# Side-chain swaps in an antibody against a bacterial NIPSNAP domain-containing protein

Target, a bacterial NIPSNAP domain-containing protein: MFYRKKTYQVKSEFVSTFNKHFNQNLLPTQIKHGSRLVGRWMTNDQDGLVEIFAIWEYDSYGSYVQIEEEVRGDRAHVKRVKDWYDRHGGRDYVISKQLVSVNDEEIYSTVER

Starting antibody Fv, numbered sequentially along each chain: VH: QVQLKESGPGLVAPSQSLSITCTVSGFSLTERSVNWVRQPPGKGLEWLGMIKSDGTTSYNSALKSRLSISKDNSKSQVFLKMNSLHTDDTARYYCARIFARSPDYWGQGTTLTVSS VL: DIQMTQSPASLSASVGETVTITCRASGNIKNALAWYQQKQGKSPQLLVYYATNLADGVPSRFSGSGSGTQYSLKINSLQPEDFGSYYCQHSSKSPSTFGGGTKLEIK

All structures and binding effects here are model predictions, so experiments might show something different.

## Light-chain T52K

What does a lysine at this CDR-L2 position do?

Prediction: Computed binding is essentially unchanged, and the starting design stays the best so far. The threonine has no steady contact with the target, and the lysine only grazes target I95 and V100. The position seems too peripheral for the added length and charge to matter.

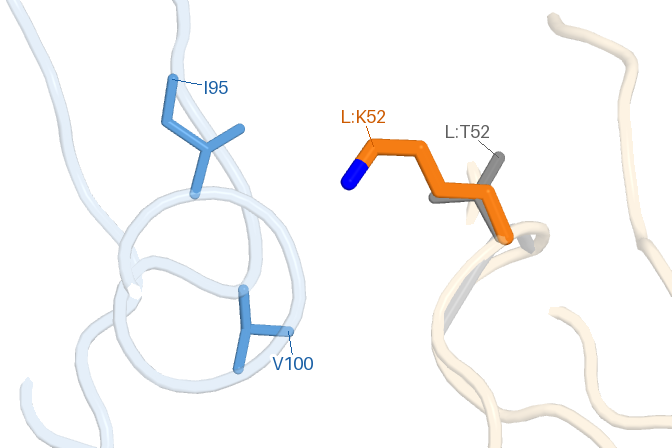
Light-chain T52K beside target I95 and V100, with the old side chain in gray, the new one in orange and target residues in blue. In every panel, a dashed line is a polar contact in that particular model; only those that persist from model to model count as bonds in the text.

## Heavy-chain R32Y

How does the design fare with tyrosine replacing this CDR-H1 arginine?

Prediction: Predicted affinity holds steady, and R32 stays. Both residues pack against D47, in a loop of the target. Although arginine and aspartate carry opposite charges, the tolerance for tyrosine suggests that this contact does not depend on charge.

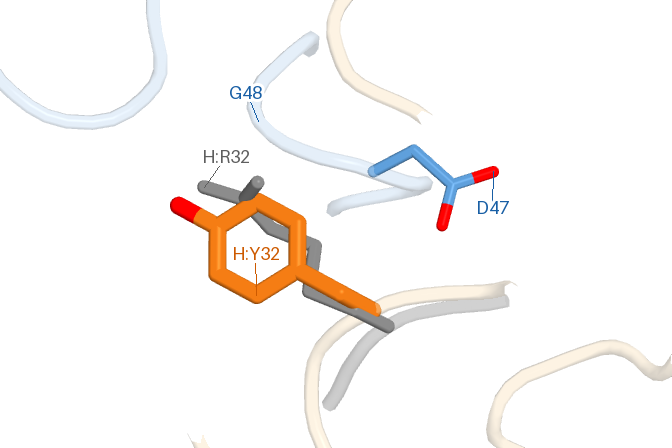
Heavy-chain R32Y with target D47 and G48.

## Heavy-chain I98P

What follows from putting proline into CDR-H3?

Prediction: The swap is predicted to destabilize the complex severely and is dropped. The isoleucine rests against target D47, whereas the proline variant cannot be placed on the target with confidence. Proline restricts the backbone and lacks an amide hydrogen, so it may disturb the shape of CDR-H3.

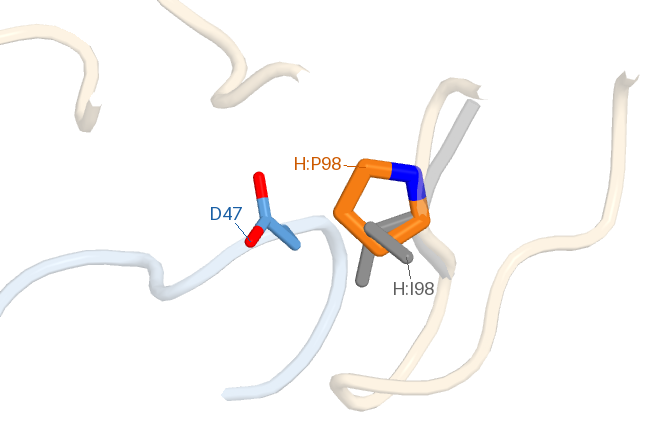
Heavy-chain I98P with target D47.

## Heavy-chain I98N

And if the same position takes a polar asparagine?

Prediction: Computed binding stays about level, so I98 remains. Asparagine keeps the packing against target D47 and adds a hydrogen bond to it. The new bond may only repay the cost of stripping water from the polar groups.

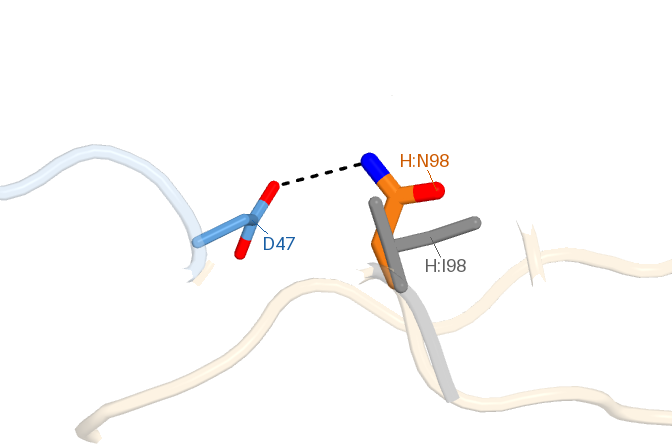
Heavy-chain I98N with target D47.

## Heavy-chain F99G + heavy-chain A100L + light-chain N53S

What happens when two CDR-H3 swaps accompany one in CDR-L2?

Prediction: Predicted affinity decreases sharply, and the variant is set aside. Heavy-chain F99 lies against target K11 and G48, but glycine merely brushes D47. Light-chain N53 packs on target V100 and hydrogen-bonds to its backbone, while serine makes only faint contact with S96 and V100.

Heavy-chain L100 keeps alanine's backbone hydrogen bond with target D47 and its contact with L49, and also reaches K11 and G48. Heavy-chain R101 gains contact with target L49. The lost ring and lost hydrogen bond plausibly outweigh these gains, though the three swaps cannot be judged separately.

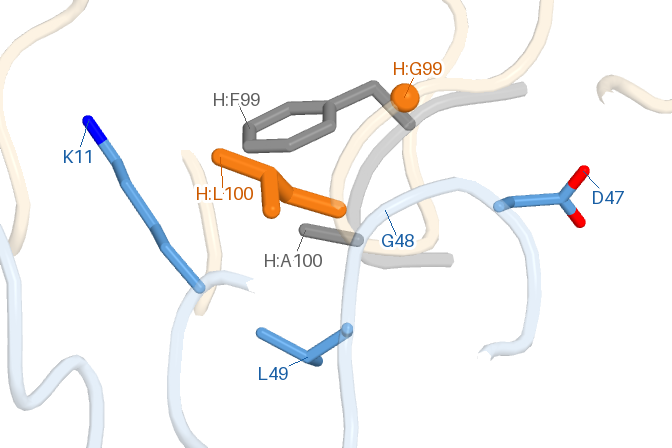
Heavy-chain F99G + A100L with target K11, D47, G48 and L49.

## Light-chain N53F

How does an aromatic ring do in place of this CDR-L2 asparagine?

Prediction: Computed binding goes down steeply, and N53 is retained. The asparagine hydrogen-bonds to the backbone of target V100, and the phenylalanine variant has no reliable bound arrangement. Phenylalanine cannot make that side-chain bond, and its bulk may crowd the site.

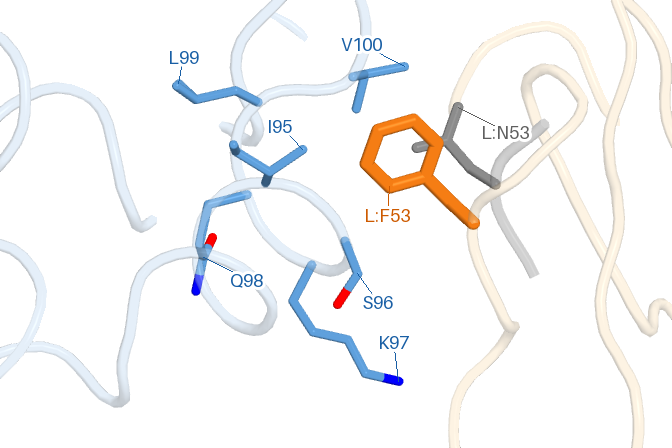
Light-chain N53F beside the target stretch from I95 to V100.

## Heavy-chain S53D + heavy-chain A100L + light-chain T52K

What comes of combining swaps in CDR-H2, CDR-H3 and CDR-L2?

Prediction: Predicted affinity increases, and this variant becomes the best design so far, with all three swaps carried forward. Where alanine packs only on target L49, heavy-chain L100 also covers K11 and G48, and the backbone bond with D47 survives. Heavy-chain D53 lightly touches target Q46, which the serine does not steadily reach, and heavy-chain S33 gains a hydrogen bond to Q46.

Light-chain K52 has no steady contact. Heavy-chain F99 loses its packing on target K11, and light-chain N53 its packing on V100. Since T52K alone makes no difference, the broader leucine contact and the new bond to Q46 are plausible contributors, but neither heavy-chain swap is tested alone.

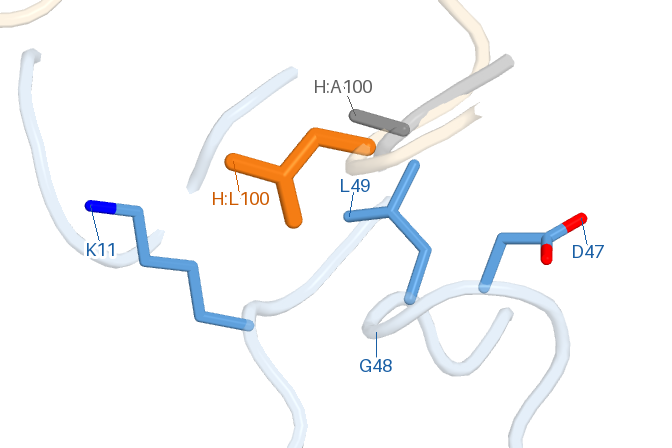
Heavy-chain A100L with target K11, D47, G48 and L49.

## Heavy-chain S33R

What is the effect of arginine at this CDR-H1 serine?

Prediction: The variant is far inferior by the score, and S33 stays. The serine hydrogen-bonds to target Q46 and D47, and its backbone bonds to D47 too. Arginine trades these for packing and a salt bridge with D47, while heavy-chain R32 loses its contact there. A charge pair apparently cannot replace the close hydrogen bonding of a small residue.

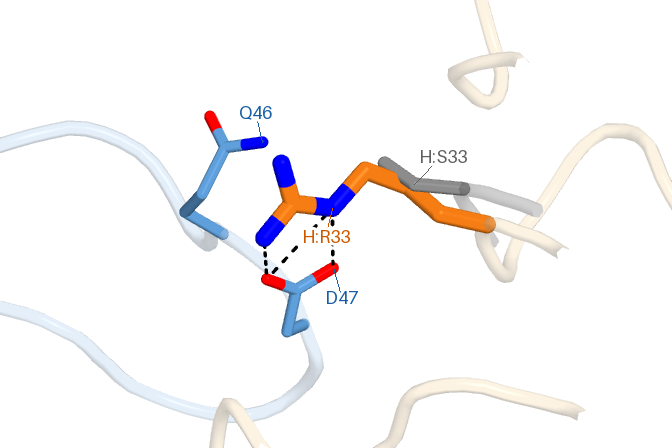
Heavy-chain S33R with target Q46 and D47.

## Light-chain L54P

How does proline fare in CDR-L2?

Prediction: There is no appreciable shift in computed binding, and L54 is kept. With either residue, the backbone hydrogen-bonds to K97 in a target helix. Proline still has a carbonyl oxygen to accept such a bond, which probably explains the tolerance.

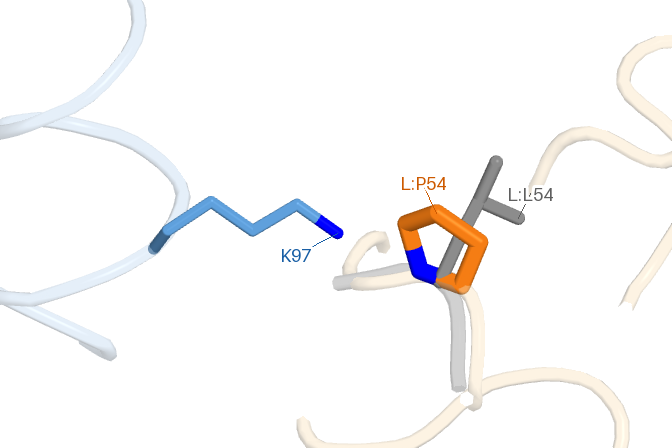
Light-chain L54P with target K97.

## Heavy-chain S33L

What does a hydrophobic leucine do at position 33?

Prediction: It is predicted to destabilize the complex greatly and is not adopted. The serine's hydrogen bonds to target Q46 and D47 give way to a model with no dependable binding geometry. Leucine is larger and has no hydroxyl, so this again points to a need for a small polar residue.

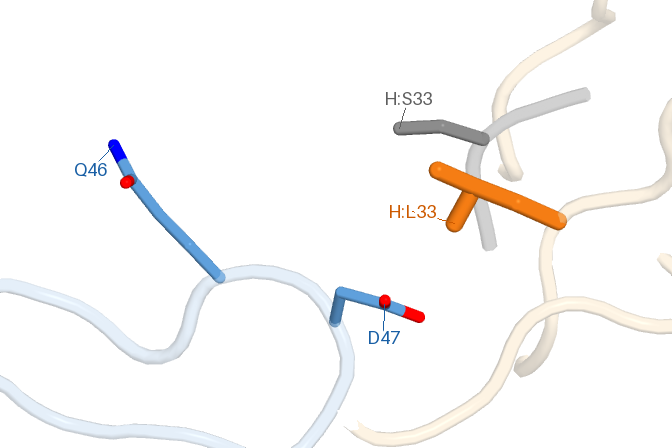
Heavy-chain S33L with target Q46 and D47.

## Light-chain K52Q

Does it matter if this lysine becomes a neutral glutamine?

Prediction: Predicted affinity is about the same, and K52 remains. Neither side chain holds a steady contact with the target. Threonine, lysine and glutamine thus all appear acceptable at this position.

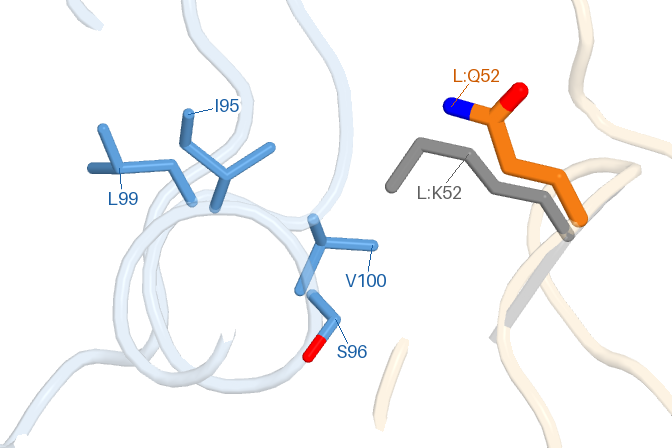
Light-chain K52Q near target I95, S96, L99 and V100.

## Light-chain Y50R

What happens when arginine replaces this CDR-L2 tyrosine?

Prediction: Computed binding goes down by a wide margin, and the swap is discarded. The tyrosine lies across target Q9, L49, V100 and S101, all in strands. With arginine, how the antibody sits on the target becomes uncertain. A flexible, charged side chain is probably a poor substitute for a ring on this uncharged, partly hydrophobic patch.

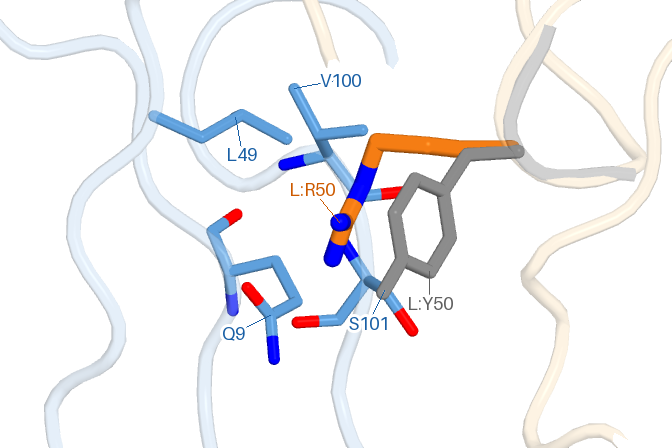
Light-chain Y50R, overlaid on the earlier design's pose, with target Q9, L49, V100 and S101.

## Heavy-chain F99Y

What does adding a hydroxyl to this CDR-H3 ring do?

Prediction: The swap is predicted to stabilize the complex, and Y99 joins the best design so far. At this stage the phenylalanine packs against target D47 and G48, while the tyrosine packs against G48 alone. No new hydrogen bond appears, so the contacts do not explain the gain.

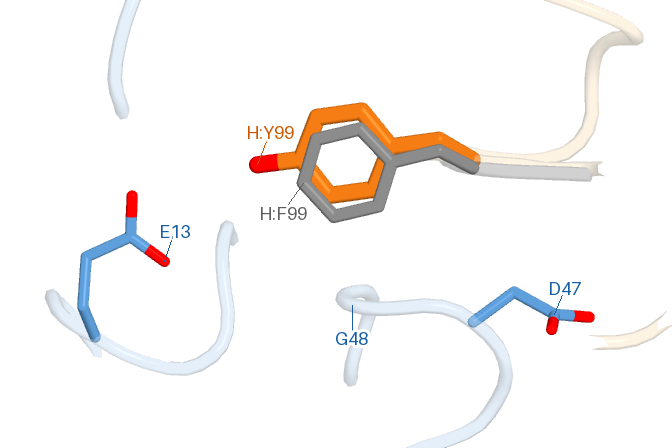
Heavy-chain F99Y with target E13, D47 and G48.

## Light-chain Y50W

How does tryptophan compare with tyrosine here?

Prediction: Computed binding goes up, making this the best design so far, and W50 is carried forward. Tryptophan touches the same target residues: Q9, L49, V100 and S101. Its larger ring system may cover them more fully, which would fit the poor result with arginine.

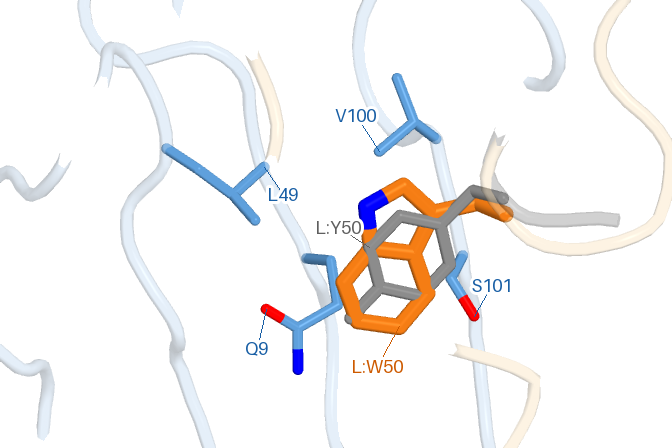
Light-chain Y50W with target Q9, L49, V100 and S101.

## Heavy-chain I98V

What if this isoleucine is shortened by one carbon?

Prediction: The variant is on a par with the best design so far, which keeps I98. Valine packs against target D47 just as isoleucine does, so the extra carbon seems to contribute little.

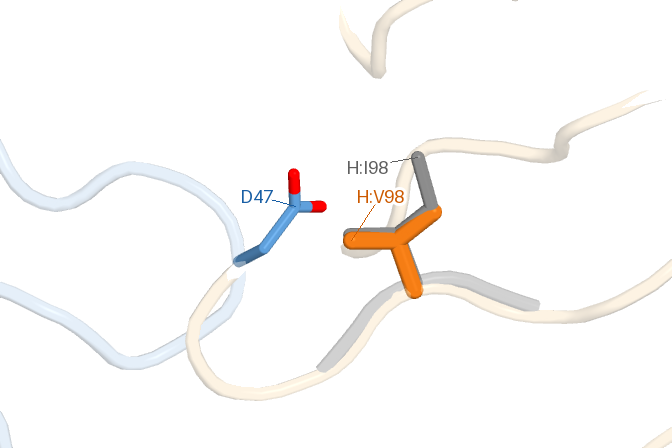
Heavy-chain I98V with target D47.

## Heavy-chain E31D

What results from a shorter acidic side chain in CDR-H1?

Prediction: Predicted affinity hardly moves, and E31 stays. Both residues make only marginal contact with target D47. Keeping the same charge at the rim of the interface probably changes little that the target encounters.

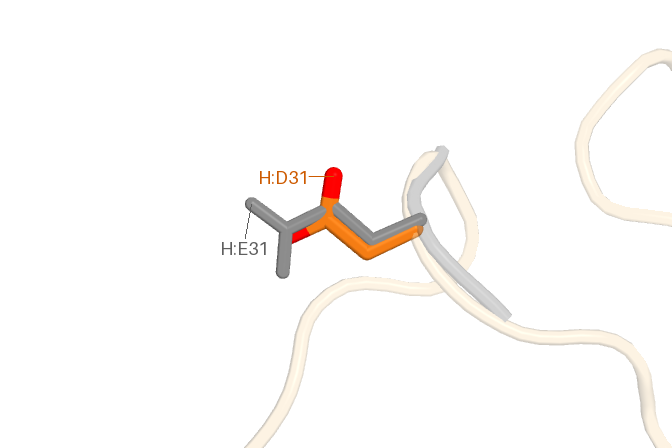
Heavy-chain E31D, with no target residue near enough to be drawn.

## Heavy-chain S33D + D53E + L100I

How does the design respond to one swap in each heavy-chain CDR?

Prediction: Predicted affinity decreases markedly, and none of the three is kept. Heavy-chain D33 loses the serine's hydrogen bonds and puts a negative charge close to target D47. Heavy-chain E53 gives up the light touch on target Q46. Heavy-chain I100 still contacts target L49 and adds backbone bonding to D47, but lacks leucine's packing on K11 and G48.

Heavy-chain R32, I98 and Y99 also lose their packing on the target loop. A new hydrogen bond from light-chain N31 to target S101 and a salt bridge from light-chain D56 to target K97 do not compensate. Repulsion at position 33 is a likely cause, though the swaps are not tested separately.

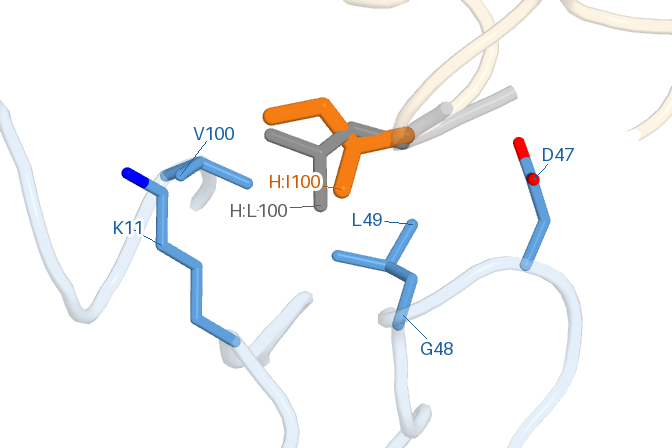
Heavy-chain L100I with target K11, D47, G48, L49 and V100.

## The resulting design

The best design overall carries heavy-chain S53D + F99Y + A100L and light-chain Y50W + T52K. Its predicted affinity is far higher than that of the starting design, and its interface is modelled with confidence.

Final sequence: VH: QVQLKESGPGLVAPSQSLSITCTVSGFSLTERSVNWVRQPPGKGLEWLGMIKDDGTTSYNSALKSRLSISKDNSKSQVFLKMNSLHTDDTARYYCARIYLRSPDYWGQGTTLTVSS VL: DIQMTQSPASLSASVGETVTITCRASGNIKNALAWYQQKQGKSPQLLVYWAKNLADGVPSRFSGSGSGTQYSLKINSLQPEDFGSYYCQHSSKSPSTFGGGTKLEIK

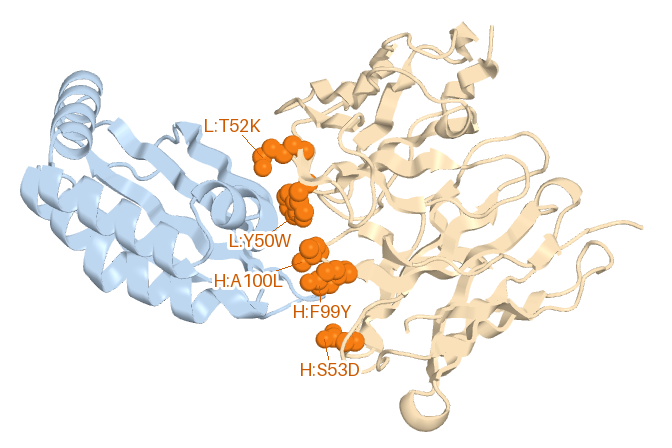
The whole final complex, with the target in pale blue, the antibody in pale orange and the side chains that differ from the start as orange spheres.

## What this target wants from a binder

The predictions favor a heavy chain that holds the target's Q46–G48 loop. Heavy-chain position 33 does best as serine, hydrogen-bonded to Q46 and D47. Heavy-chain 99 favors tyrosine, lying against G48. Heavy-chain 100 supplies a backbone bond to D47, and leucine there spans target K11, G48 and L49, although its benefit is seen only alongside other swaps. Heavy-chain R32, K52, I98 and R101 add packing around this region.

On the neighboring strands, the predictions favor a large aromatic residue at light-chain 50, with tryptophan the best of those tried, covering target Q9, L49, V100 and S101. Light-chain N53 is worth keeping for its bond to the backbone of target V100. Light-chain Y49 also packs on V100, and the backbone of light-chain 54 bonds to target K97.

Heavy-chain 31, 32 and 98 and light-chain 52 and 54 tolerate some variation without a predicted gain. The models argue against bulk, and probably negative charge, at heavy-chain 33, proline at heavy-chain 98, arginine at light-chain 50 and phenylalanine at light-chain 53. Glycine at heavy-chain 99 and serine at light-chain 53 are also suspect, though they are only tried together.